# Variants of a minibinder against a bacterial putative zinc protease domain protein

The target was a bacterial putative ATP-dependent zinc protease domain-containing protein: MAAKKRDLKVIGRLEPINFPEWDLYGIDAKIDTGAYTSSLHCHHIKPVQKDEGEYVRFNLLDPSHETYNDKLFELPIHRKKVVKSSNGSREERFIVKTKVQLFDRLLTAELSLTDRSEMRYPVLVGRKLINGRFLVDVSQKYLSEKEIKEQT

The starting design was a 69-residue minibinder: SDAEEAEDKFYYYLYYYLYLEARLANGGEPDDPDDVFADYTVEQLREARRESLEKAREYLAEARRLAAQ

Computed backbone of the complex, before any changes:
């Protein structure tokens, strides 16, 4: 018999997301159905060549957790991508992979690193993470947190 | 606060434990190819379950210790 698929849980426009490999929990994520790839708000994004491959070094911006803003990350580059900004300039974006927990899903996720001052949240969750896993209710917030605490 | 952070970690590791319980009850079959445990054997799932419960207990104890300060 094939394994039974889980029912789609409902999430709000904002939900906590966890990064167990980074020991970071309860990070605010905006659920952004207008984006395909999820994004991580960073600064000091620098590629670094190492013997085992190319890495990216960065600091995480999180306005609600000051200690996370100082934490230095160094991860293998999974993919590079050239994007156009609204002013037509081209920039290179780096995509990394890490384990995330969003509600009832514990996944290896792709995160595009961005240093954009207009991001109000440290994480944007795109359709690649949402599709086939969640329904989004834009009128609600933190539905996953409420349900987890009620079950336990 | 530090106690609230420890409590949040307790709930998330308890949820890991509950997830692994359900997956083992269903014979260890993955339902999502991107699941971090997708390639785990039943024995690896059992060990992950044990570790998740141990971490949940550790964070619960830590949260209680901090709240008593």

The site combined a target strand (R105 to T108), a helix near the C terminus (S144 to Q151), and loops carrying R6, Y25, F103 and R133. The binder met it with its first helix and the acidic loop that followed. All structures and effects described here came from a structural model, so they are plausible predictions that have not been measured. Each variant was compared with its parent, the best design up to that point.

## 1. Y15S

Binder Y15, in the first helix, lay against target F103, D104 and I148. Replacing it with serine was predicted to be strongly deleterious, and the variant could not be placed reliably on the target. Serine was probably too small and polar to cover the hydrophobic surface of F103 and I148.

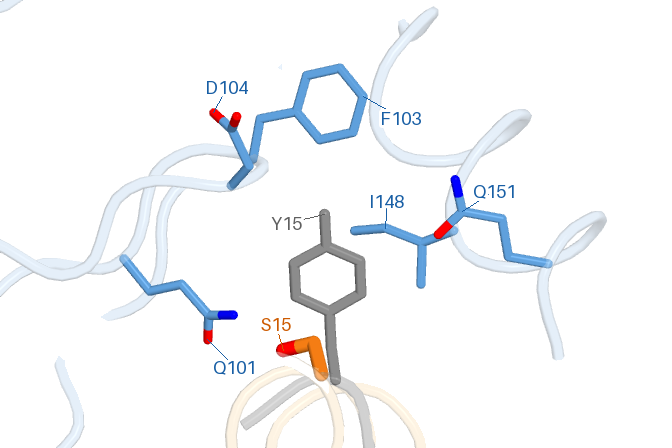
Y15S laid onto the parent's pose near target F103, D104 and I148, with the old side chain gray, the new one orange and target residues blue. In every panel, a dashed line is a polar contact in that particular model; some don't hold up in repeat predictions, and the text doesn't count them.

## 2. K9N and P30F

Binder K9 formed a salt bridge with target D23 and leaned on Y25, while binder P30, in the loop, only grazed target A3. The pair was predicted to be highly deleterious, leaving the binding mode uncertain. Either the lost charge or a change in loop shape without proline could have been responsible.

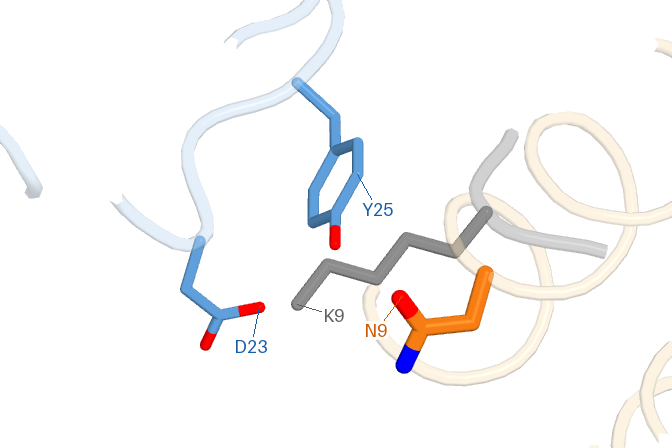
K9N beside target D23 and Y25.

## 3. Y12V, D35E and F37Y

Binder Y12 sat among target N18, Y25, Q101 and I148. In the loop, D35 paired with target R6, and F37 touched target L106. Together the mutations were predicted to be deleterious, and no dependable complex emerged. Valine may have left the ring's space unfilled, though this variant could not separate the three effects.

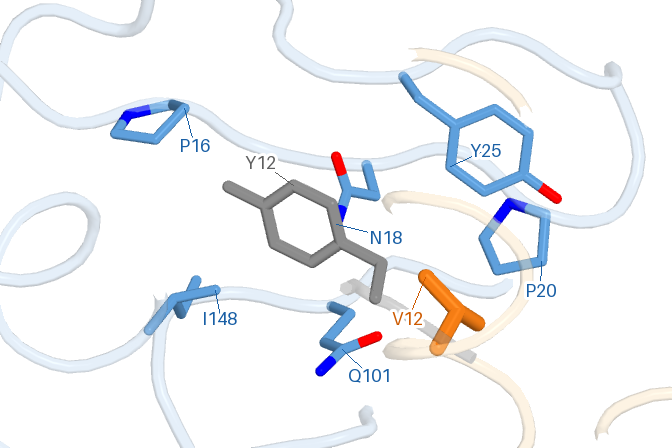
Y12V among target N18, P20, Y25, Q101 and I148.

## 4. E5T, Y15N and V36D

Binder E5 brushed target Y68, and Y15 covered target F103 and I148. Binder V36 rested on target K99, L106 and L107, with a main-chain hydrogen bond to L106. The prediction was strongly deleterious, with no trustworthy pose. Putting polar groups against two largely hydrophobic patches was a plausible cause.

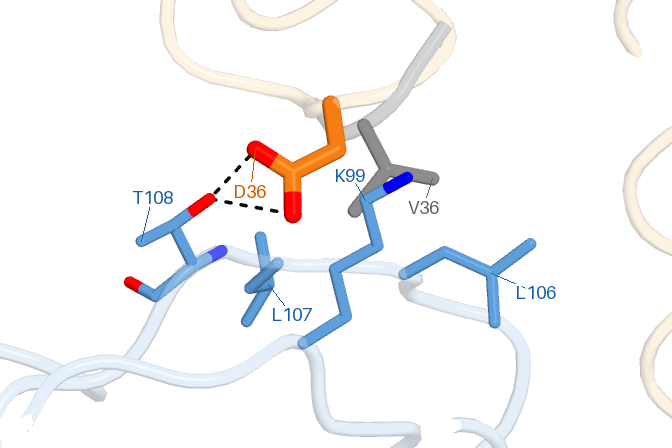
V36D against target K99, L106, L107 and T108.

## 5. D35E

Here the loop aspartate that paired with target R6 was lengthened by one methylene, with no other change. This was predicted to be strongly beneficial, and the variant became the parent.

E35 kept the salt bridge. Elsewhere, binder F10 gained contact with target I148 and binder Y15 with target S144, while binder K9 lost its bridge to target D23. The extra reach may have let the helix settle differently, but these contacts did not clearly explain so large a gain.

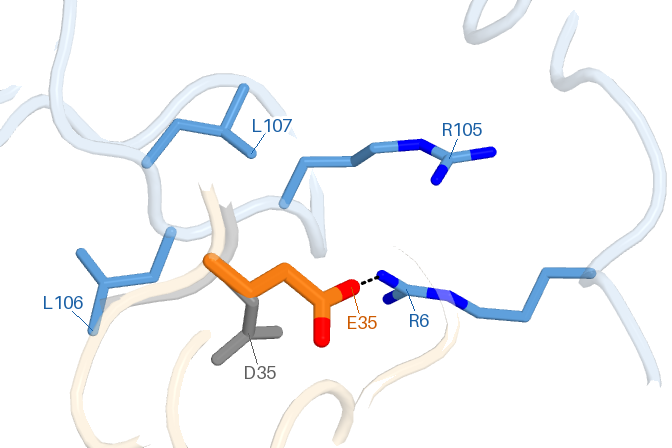
D35E near target R6, R105, L106 and L107.

## 6. L14F, L18F and F37M

On the helix, L14 touched target I148 and L18 just reached target D104; in the loop, F37 lay on target L106. Changing all three was predicted to be severely deleterious. No reliable arrangement was found. Two added rings might have crowded the target helix, although the methionine could also have contributed.

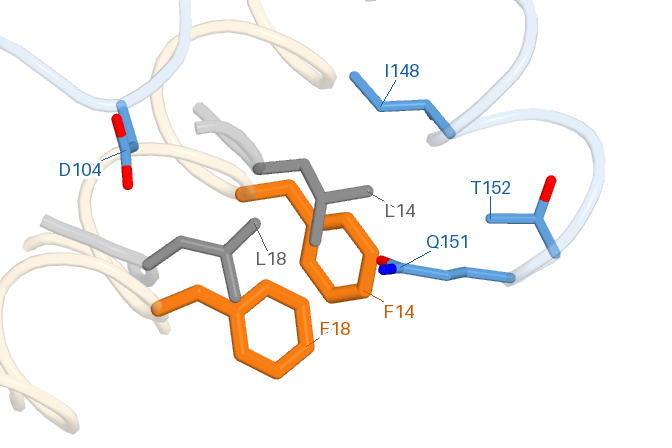
L14F and L18F near target D104, I148, Q151 and T152.

## 7. D31P and V36L

Binder D31 lay against target K5 and R6, holding R6 through both a salt bridge and a hydrogen bond to its backbone. V36 sat on the target strand at L106 and L107. This variant was predicted to be strongly deleterious, and its placement was unresolved. Proline could supply neither polar interaction of the aspartate, a likely cost that could not be separated from leucine's added bulk.

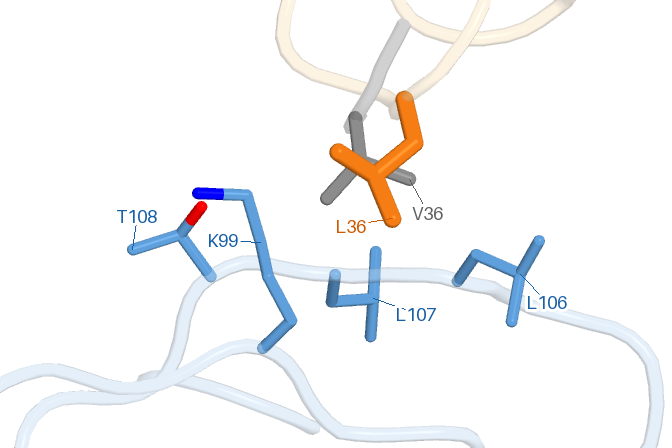
V36L beside target K99, L106, L107 and T108.

## 8. Y15N, Y16D and V36A

In this parent, Y15 contacted target F103, D104, S144 and I148 and hydrogen-bonded to E147 and the S144 backbone. Binder Y16 and V36 both touched target L106. The combination was predicted to be highly deleterious, without a credible pose. It probably removed too much nonpolar surface at once, while bringing a charge close to L106.

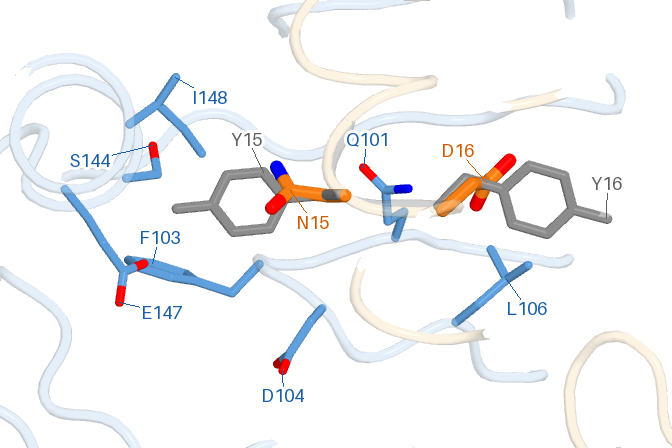
Y15N and Y16D laid onto the parent's pose near target F103, L106, S144, E147 and I148.

## 9. Y15N, E21L and L66E

Of these binder residues only Y15, on the target's F103 and I148 patch, made steady contact; E21 in the first helix and L66 in the second made none. A strongly deleterious effect was predicted, and the complex was again uncertain. By analogy with Y15S, asparagine was the leading suspect, though the other mutations might have disturbed the binder's fold.

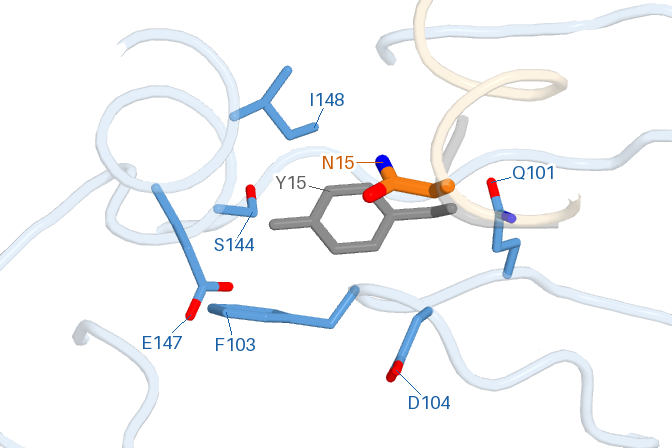
Y15N among target F103, D104, S144, E147 and I148.

## 10. Y12F

Binder Y12 nestled against target N18, P20, Y25 and Q101, and its backbone hydrogen-bonded to Q101. Removing just its hydroxyl was predicted to be strongly deleterious. The variant had no dependable pose, and the parent's contacts did not explain why, since they included no hydrogen bond from that hydroxyl.

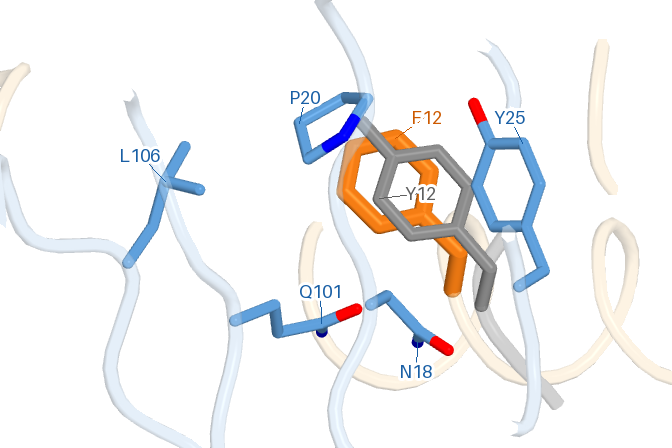
Y12F among target N18, P20, Y25, Q101 and L106.

## 11. Y12F, Y15L and Y19G

Three helix tyrosines changed together: Y12 by target P20 and Y25, Y15 by target F103 and I148, and Y19 on target L106. The set was predicted to be beneficial and was carried forward.

F12 contacted target P20, Y25, Q101 and L106 and kept its backbone hydrogen bond. L15 lost the tyrosine's hydrogen bonds but covered target Q101, F103 and I148, while G19 hardly reached the target. Binder K9 regained its bridge to target D23, and binder N26 bonded to the backbone of target K5, although F37 left target L106.

Leucine apparently preserved the hydrophobic cover that serine and asparagine could not. Because Y12F alone had fared badly, the smaller residues at 15 and 19 may have let the helix sit in a way that suited phenylalanine.

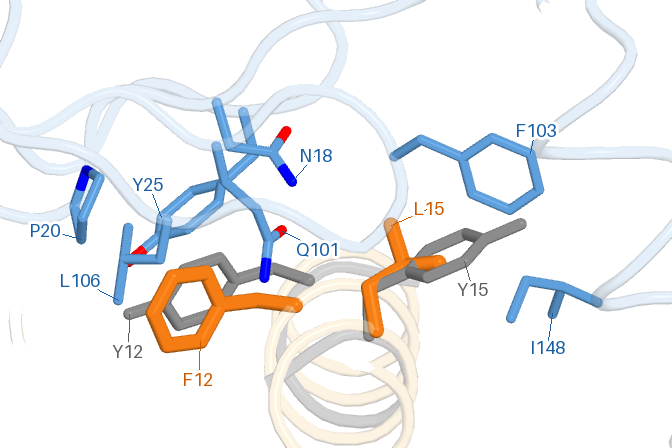
Y12F and Y15L against target P20, Y25, Q101, F103, L106 and I148.

## 12. F12Y

This mutation restored the hydroxyl to binder F12, which lay on target P20, Y25, Q101 and L106. The reversal was predicted to be deleterious. Tyrosine touched target N18 but gave up L106 and the backbone hydrogen bond to Q101. The preferred ring thus seemed to depend on its neighbours: tyrosine alongside Y15 and Y19, phenylalanine alongside L15 and G19.

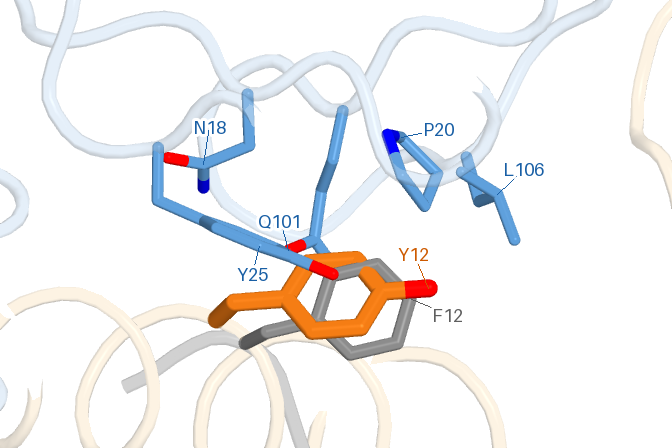
F12Y near target N18, P20, Y25, Q101 and L106.

## 13. D32Q

Binder D32, in the loop, bridged two target arginines, R105 and R133. Glutamine there was predicted to be strongly deleterious. It hydrogen-bonded to target R133 and the N131 backbone, while binder D31 and E35 picked up salt bridges to target R105. These replacements apparently could not make up for a carboxylate placed between two positive charges.

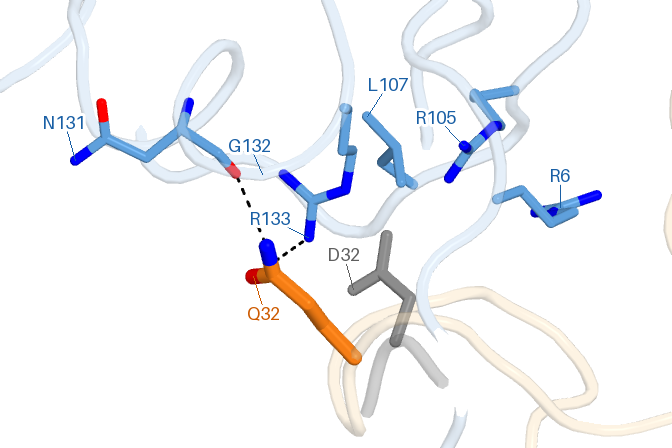
D32Q near target R105, N131 and R133.

## 14. D8K and L18N

Binder D8 lay against target Y25, and L18 only skimmed target D104, E147, I148 and Q151. These two helix mutations were predicted to be beneficial, and both passed into the new parent.

K8 contacted target Y25 and G26, and binder N18 hydrogen-bonded to target Q151. Asparagine plausibly suited this mostly polar rim better than a loosely packed leucine. Lysine may also have eased repulsion, since D8 had been close to target E145 in the starting design. Neither mutation was tested alone.

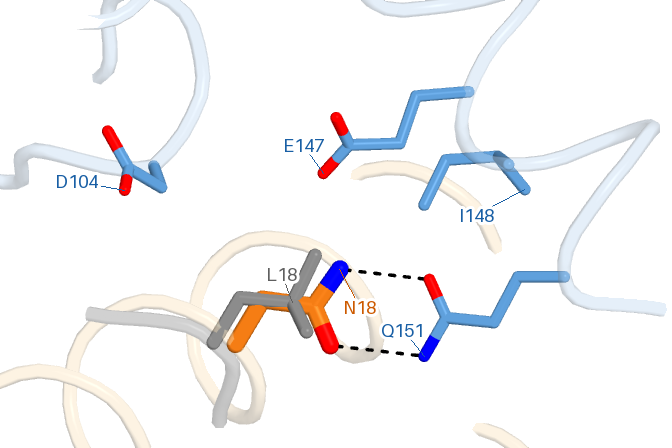
L18N beside target D104, E147, I148 and Q151.

## 15. L14I

Binder L14 rested on I148 and Q151 of the target helix. Its isomer was predicted to be neutral, so the parent stayed. Isoleucine kept I148 and lost Q151, suggesting that the hydrophobic contact mattered more.

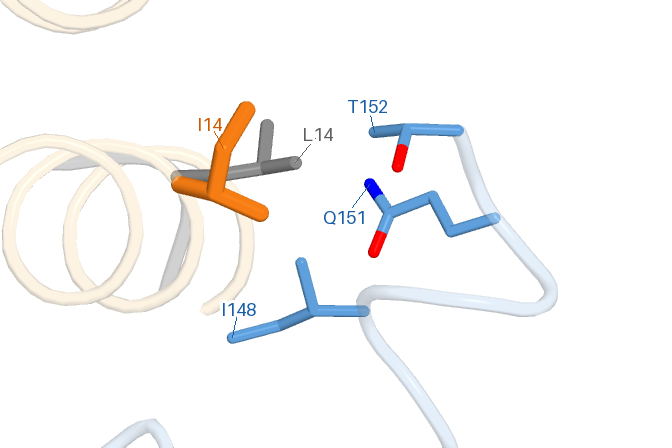
L14I against target I148, Q151 and T152.

## 16. Y11N, E35D and V36A

Binder Y11 lay along target E145 and I148, E35 engaged target R6 and L107, and V36 touched target K99 and L106. Shortening all three was predicted to be neutral, and the variant was not kept.

N11 still touched target I148, D35 still paired with target R6, and A36 retained both packing and the main-chain bond with target L106. Binder N26 also regained its bond to the backbone of target K5. The essential contacts apparently survived, and glutamate's earlier advantage either depended on context or was offset here.

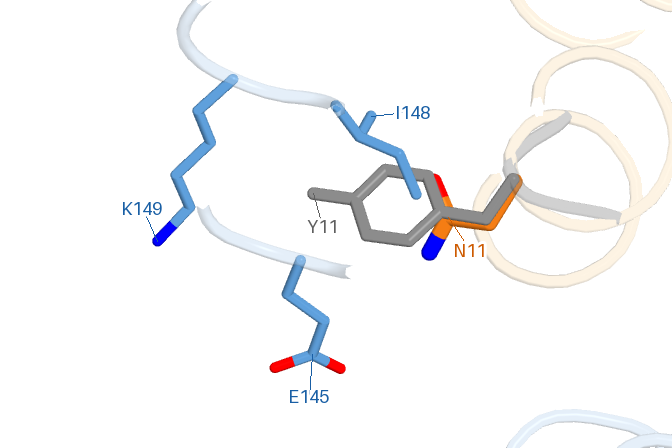
Y11N beside target E145, I148 and K149.

## 17. E5N

Binder E5, early in the first helix, had no persistent contact in the parent. The change to asparagine was predicted to be neutral. N5 made no lasting contact either, as expected for a position outside the interface.

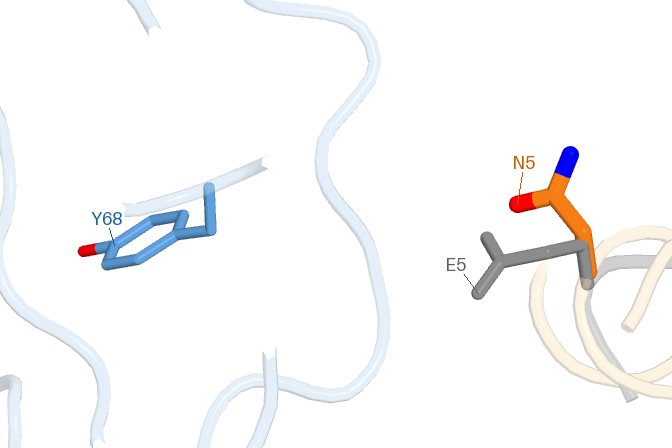
E5N with target Y68.

## The best design and what the target favored

Variant 14 ranked best overall: SDAEEAEKKFYFYLLYYNGLEARLANGGEPDDPDEVFADYTVEQLREARRESLEKAREYLAEARRLAAQ

It carried D8K, Y12F, Y15L, L18N, Y19G and D35E. Together these were predicted to be strongly beneficial relative to the start, and the interface was modelled with confidence.

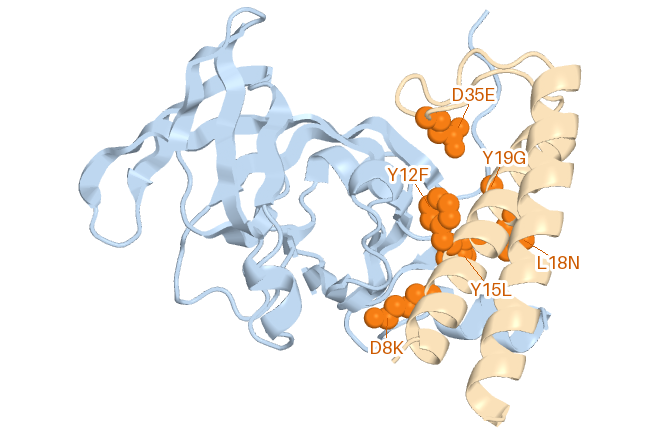
The whole final complex, with the target pale blue, the binder pale orange and side chains that differ from the start as orange spheres.

On the binder's helix, the predictions favored an aromatic ring at 12 against target P20, Y25 and Q101, and a sizeable hydrophobic side chain at 15 against target F103 and I148. These were best chosen together, since F12 was preferred only in the company of L15 and G19. Either leucine or isoleucine served at 14. At the edges, the favored design had lysines at 8 and 9 near target Y25 and D23, and asparagine at 18 facing target Q151.

In the loop, the predictions favored acidic side chains facing the target's arginines, most clearly D32 between R105 and R133, with D31 and E35 on R6. The backbone at binder positions 34 and 36 paired with the target strand, and smaller residues at 11, 35 and 36 were tolerated together. The clearest things to avoid were a small polar residue at 15 and loss of the charge at 32. Valine at 12, added rings at 14 and 18, and proline at 31 also looked unfavorable, though each was seen only alongside other mutations.